# Exploring a minibinder against an Lcl C-terminal domain protein

The binder covers a surface made mostly of loops, with short stretches of strand and helix, where aromatic side chains lie among polar and charged ones. This surface belongs to an Lcl C-terminal domain-containing protein from Burkholderiales.

Target sequence: MFTSNSLVLACAAFTCLPALSAQQCEGPLKRNAADFSALGDGSQVFDKSNNLIWMRCIEDQTWNGSTCVARDPDAVNPGPRVTYQQAKALAAEKSTIDERWRIPTRKELLTLREPNCYNPSQNLTVFPTKPAWSSDGAFWSSTPEAKGVSVVSAIGTSDAWATTDEASTNHVRLVRTPPPPQKK

Starting minibinder, 69 residues: MTEIEKELLEKIKELIEEGKKNFTPKFNFMARKINREAKKNGFPEIQKLLKKKYKKFMKKRGKDAILDD

All structures and outcomes here are computed, and none comes from an experiment. Each round changes the binder and is compared with the best design so far, initially the starting sequence.

## Round 1: K33N

K33, in binder helix 2, forms a salt bridge with target E26. What happens with asparagine there?

Prediction: The change is neutral and is not kept. N33 has no lasting target contact, which suggests that the salt bridge is dispensable.

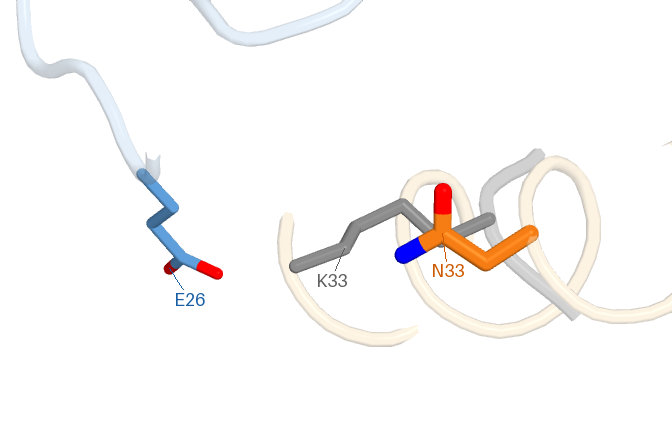
K33N beside target E26, with the old side chain gray, the new one orange and the target blue. The close-ups each come from a single predicted structure, whose polar contacts are dashed; a bond that most other predictions lack is treated as absent in the text.

## Round 2: P25W, M58H, D68V

Loop residue P25 rests against target Y118, W133 and T157, and M58 in helix 3 meets target S158. In the tail, D68 pairs with target R106 and touches L110. How do tryptophan, histidine and valine fare?

Prediction: Together they underperform in silico. W25 retains only target Y118, H58 still meets S158, and V68 trades the salt bridge for contacts with target D159. Tryptophan may fit poorly, but its effect is not isolated.

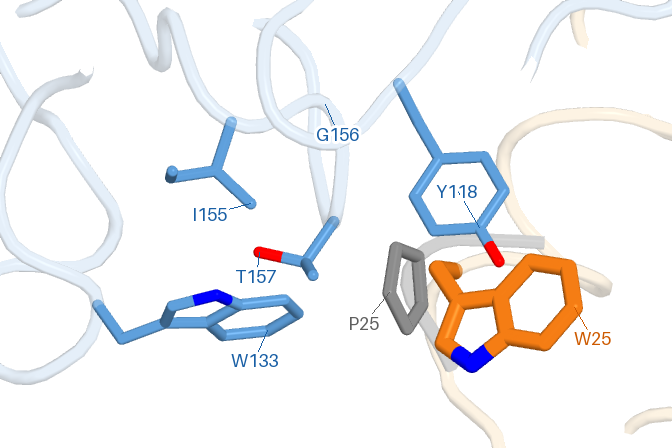
P25W with target Y118, W133 and T157.

## Round 3: T24S, N28Y, R61Y

Loop residue T24 grazes target G156 and T157, N28 in helix 2 lies against target G156 through S158, and R61 in helix 3 has no steady partner. What follows from a serine and two tyrosines?

Prediction: The combination is strongly deleterious. The binder cannot be placed reliably, so its new contacts are unknown. One possibility is that Y28 is too bulky to sit against the target loop.

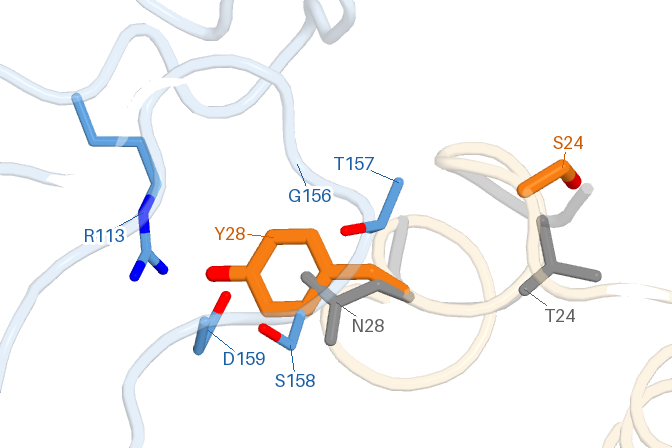
N28Y and T24S, overlaid on the earlier pose, near target G156, T157 and S158.

## Round 4: K26R

K26 in helix 2 leans against target Y118. Does arginine behave differently?

Prediction: The design performs about the same in silico. R26 keeps the contact and pairs with target E26, while binder K33 loses that pairing. One salt bridge seems simply to replace another, and lysine stays.

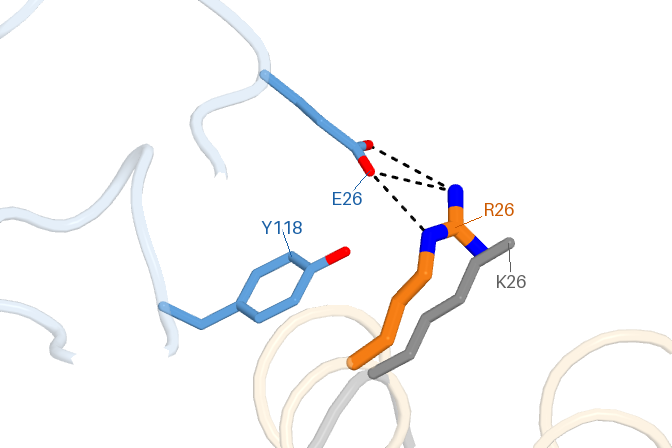
K26R with target E26 and Y118.

## Round 5: N28L

What if leucine replaces N28, the helix 2 residue lying against target G156, T157 and S158?

Prediction: The effect is neutral, and the change is set aside. L28 touches only target G156. Binder Y54 gains a hydrogen bond to target D159 while binder D68 leaves target L110, so gains and losses may cancel.

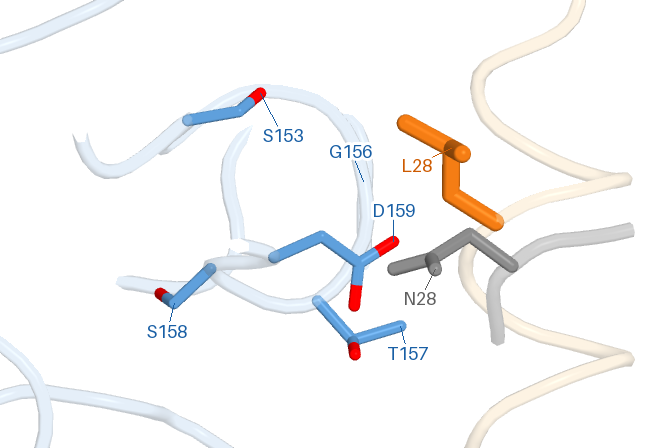
N28L near target G156 through D159.

## Round 6: I66L

Tail residue I66 contacts target A160 and shares a backbone hydrogen bond with it. What does its isomer leucine do?

Prediction: The swap is neutral and is not adopted. L66 has no persistent contact, and the binder also loses packing from P25 to target Y118 and from D68 to target L110. The contacts do not explain why this costs so little.

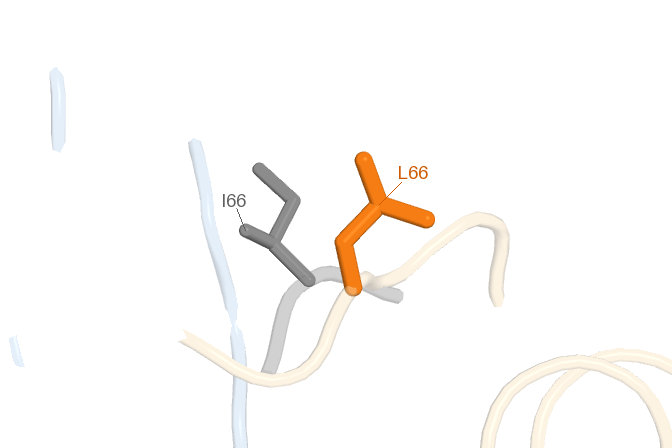
I66L, with the old binder overlaid on the new pose and no target residue near enough to draw.

## Round 7: F29I

The ring of F29, in helix 2, sits against target E26, N116, C117 and Y118. How does isoleucine compare?

Prediction: It performs on a par in silico, so F29 remains. I29 holds target C117 and Y118, and binder R32 gains contact with target P115. A smaller hydrophobic side chain apparently suffices.

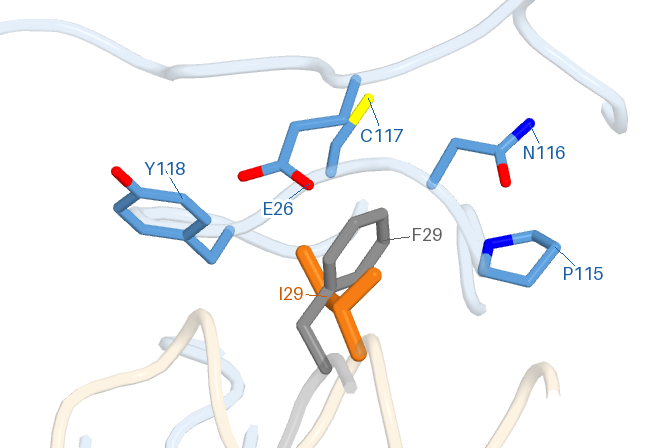
F29I with target E26, N116, C117 and Y118.

## Round 8: D68N

Tail residue D68 forms a salt bridge with target R106 and touches L110. What happens when asparagine removes its charge?

Prediction: The change is neutral and is not retained. N68 turns to target D159, packing and hydrogen bonding there, which may compensate for the lost bridge.

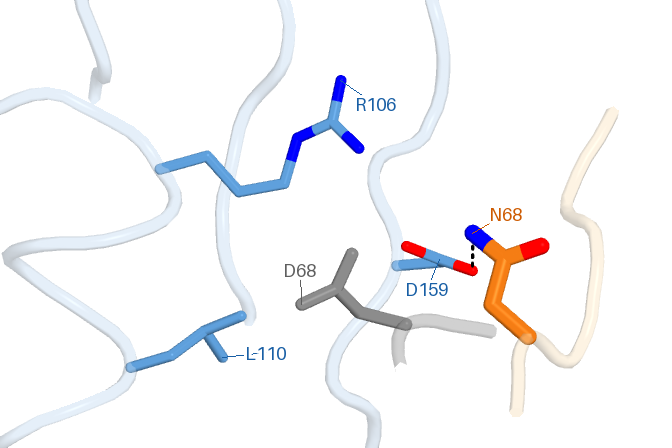
D68N with target R106, L110 and D159.

## Round 9: K33I, D64N, I66A

K33 in helix 2 pairs with target E26, while tail residues D64 and I66 bond backbone to backbone with target A162 and A160. What do isoleucine, asparagine and alanine bring?

Prediction: The set is expected to destabilize the complex. No dependable placement emerges. Alanine may offer too little surface to support the tail against the target strand, though any of the changes could contribute.

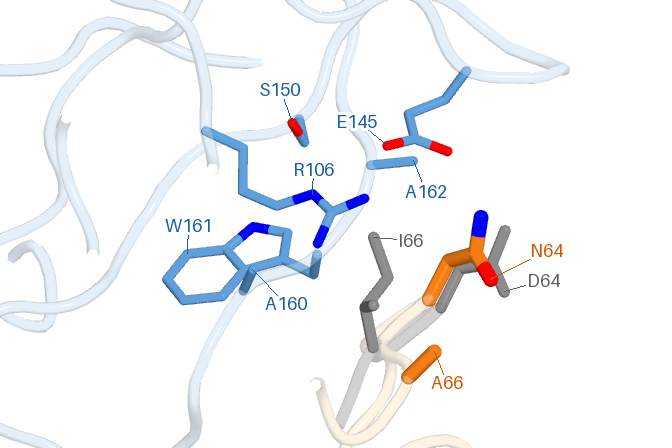
I66A and D64N, overlaid on the earlier pose, near target A160, W161 and A162.

## Round 10: P25L

Loop residue P25 contacts target Y118, W133 and T157. How does leucine fare here?

Prediction: It is neutral, and proline stays. L25 exchanges target T157 for N119, and binder N28 gains a hydrogen bond to the backbone of target S158. Proline's rigid ring appears unnecessary.

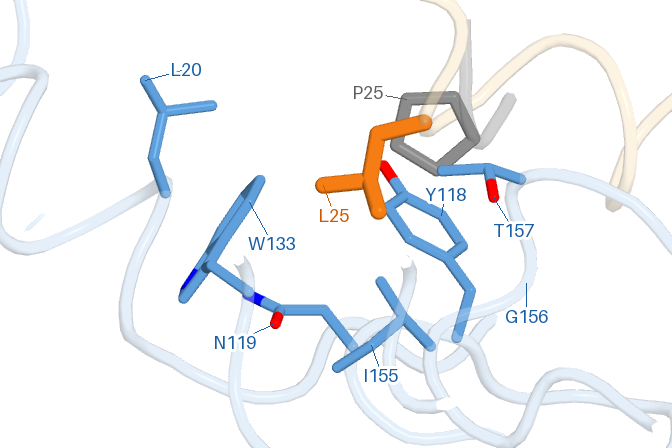
P25L with target Y118, N119, W133 and T157.

## Round 11: P25K, R32Y, I66L

R32 in helix 2 pairs with target D159, bonds to the backbone of target C117 and lies against the like-charged target R113. Loop residue P25 meets target Y118, W133 and T157, and tail residue I66 meets target A160. What if all three change?

Prediction: The variant underperforms in silico. The binder shifts, with K25 against target Y118, N119 and I155, and Y32 against target R113, P115 and T157. L66 keeps the backbone bond. Losing arginine's polar contacts may outweigh any relief of repulsion, but that change is not isolated.

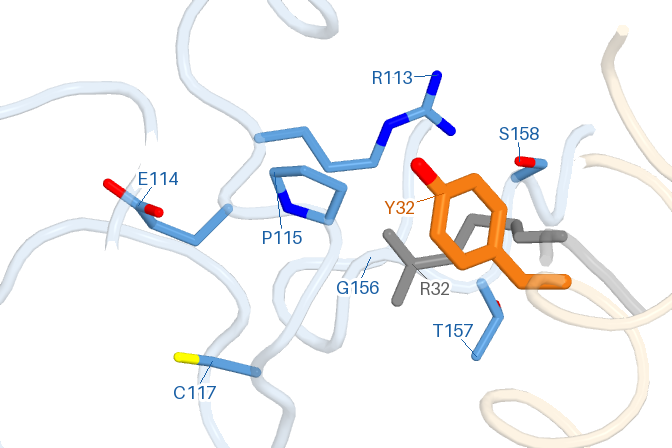
R32Y with target R113, P115, C117 and T157.

## Round 12: P25Q, N28S, M30R

Loop residue P25 touches target Y118, W133 and T157. In helix 2, N28 lies along target G156 through S158, and M30 has no regular partner. What comes of glutamine, serine and arginine?

Prediction: The combination is beneficial and becomes the best design so far. S28 hydrogen bonds to the backbone of target G156, T157 and S158. Q25 contacts target N119, W133 and T157, while R30 makes no steady contact. A small polar serine plausibly suits the exposed loop backbone, although the credit belongs to the set.

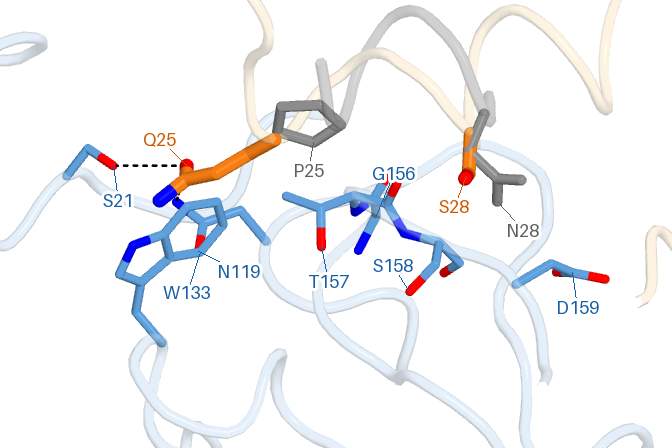
P25Q and N28S with target N119, W133 and G156 through S158.

## Round 13: T24I, R36D, K63R

Loop residue T24 now has no steady contact, and R36 in helix 2 bonds to the backbone of target P115. Tail residue K63 pairs with target D136 and rests against W161. How do isoleucine, aspartate and arginine perform?

Prediction: They are deleterious together. I24 finds no partner, D36 pairs with target R113, and R63 keeps target D136 but loses W161. Binder R30 takes over the bridge to target E26 from K33. The new charge pairs may not repay the lost packing and backbone bond.

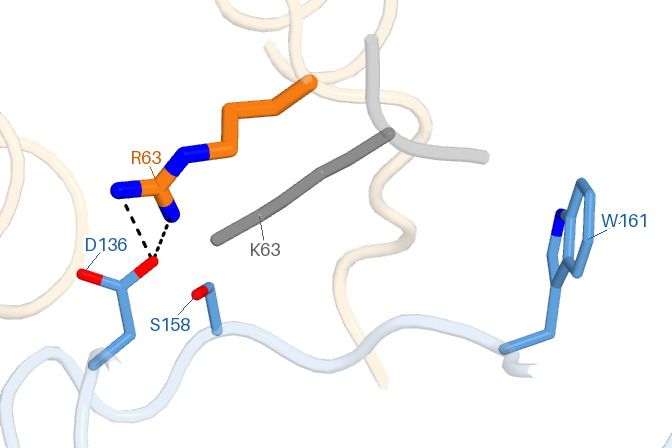
K63R with target D136, S158 and W161.

## Round 14: L67F

Tail residue L67 only brushes target D159. What does phenylalanine do there?

Prediction: It outperforms the best design so far in silico and is carried forward. F67 itself has no stable target contact, but binder S28, F29 and R32 all gain interactions with target T157. The benefit seems indirect, and the contacts do not reveal how it arises.

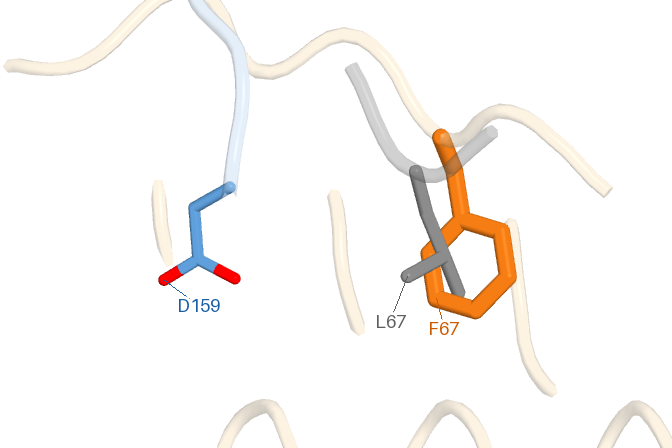
L67F near target D159.

## Round 15: R32W, D64V, D68S

R32 in helix 2 now hydrogen bonds to target T157. In the tail, D64 bonds to the backbone of target A162, and D68 engages target R106 and L110. What if all three lose their charge?

Prediction: The set is expected to destabilize the complex. W32 lies against target R113, P115 and T157 without the hydrogen bond, V64 preserves the backbone bond, and S68 only skims the target. Binder S28 also loses a bond to target T157, so weaker polar anchoring is a possible cause.

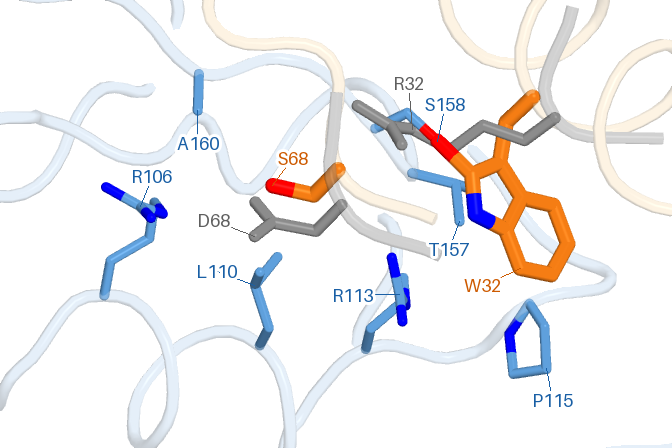
R32W and D68S with target R106, L110, R113, P115 and T157.

## Round 16: R36M

R36 in helix 2 donates a hydrogen bond to the backbone of target P115. How does methionine compare?

Prediction: The result is neutral, and arginine stays. M36 rests against target P115, perhaps replacing the bond with nonpolar contact. Binder K33 trades its bridge with target E26 for a hydrogen bond to target N116.

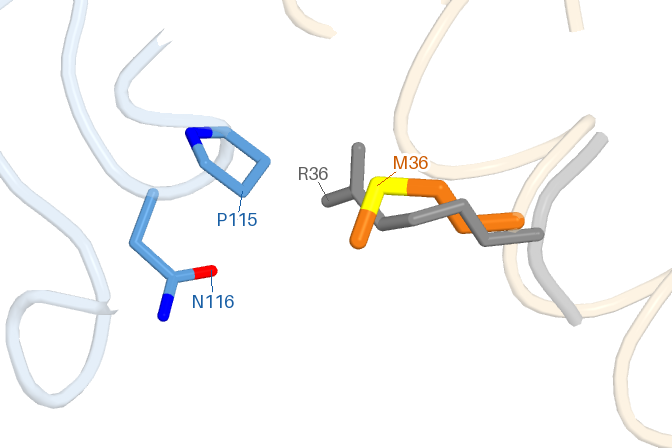
R36M with target P115 and N116.

## Round 17: F29S

F29 in helix 2 now contacts target E26, N116, C117, Y118 and T157. What happens with serine?

Prediction: The change is expected to destabilize the complex greatly. S29 makes no lasting contact, binder S28 and R32 lose bonds to target T157, and binder K33 loses its salt bridge. Since isoleucine is tolerated in round 7, hydrophobic bulk probably matters more than aromaticity.

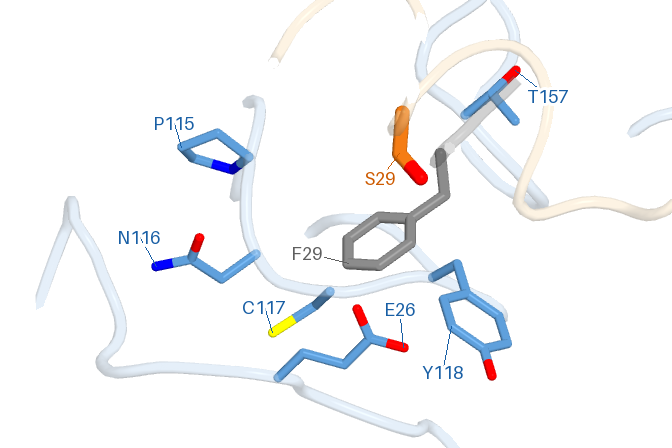
F29S with target E26, N116, C117, Y118 and T157.

## Round 18: Y54K

Y54 in helix 3 makes only glancing contact with target D159. What does lysine do in its place?

Prediction: It underperforms by a wide margin in silico. K54 forms a salt bridge with target D159, so the contacts do not explain the loss. Tyrosine may support the binder's own fold or occupy a space poorly suited to a charge.

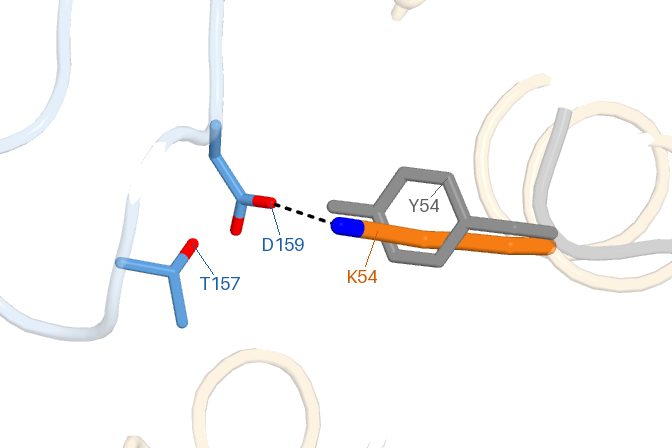
Y54K with target T157 and D159.

## Which design comes out ahead?

The round 14 design, carrying P25Q, N28S, M30R and L67F, far outperforms the start in silico, and its interface is modelled with confidence.

Final sequence: MTEIEKELLEKIKELIEEGKKNFTQKFSFRARKINREAKKNGFPEIQKLLKKKYKKFMKKRGKDAIFDD

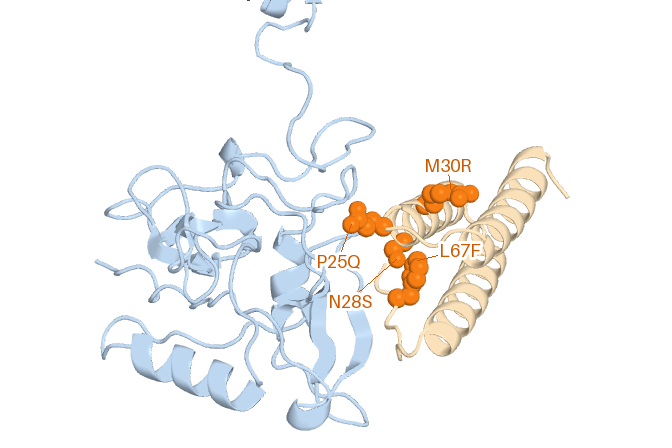
The final complex, with the target pale blue, the binder pale orange and side chains that differ from the start as orange spheres.

## What does this target want from a binder?

The predictions favor a substantial hydrophobic side chain at binder position 29, against target C117 and Y118. Beside it, they favor polar partners for the target loop around T157: in the final model, S28 bonds to target T157 and D159, R32 to target T157, and Q25 to target N119. Support for these polar choices comes only from combined changes.

The binder's tail follows the target strand, with backbone bonds from positions 64 and 66 to target A162 and A160, and with K63 against target W161. Isoleucine or leucine serves at 66. The predictions also favor F67 and Y54, despite their scant direct contact, whereas the salt bridges from K33 and D68 and the hydrogen bond from R36 are each replaceable.

The clearest things to avoid are serine at 29 and lysine at 54. Aromatic residues at 25, 28 or 32 and alanine at 66 also merit caution, although each appears only within a combination that underperforms.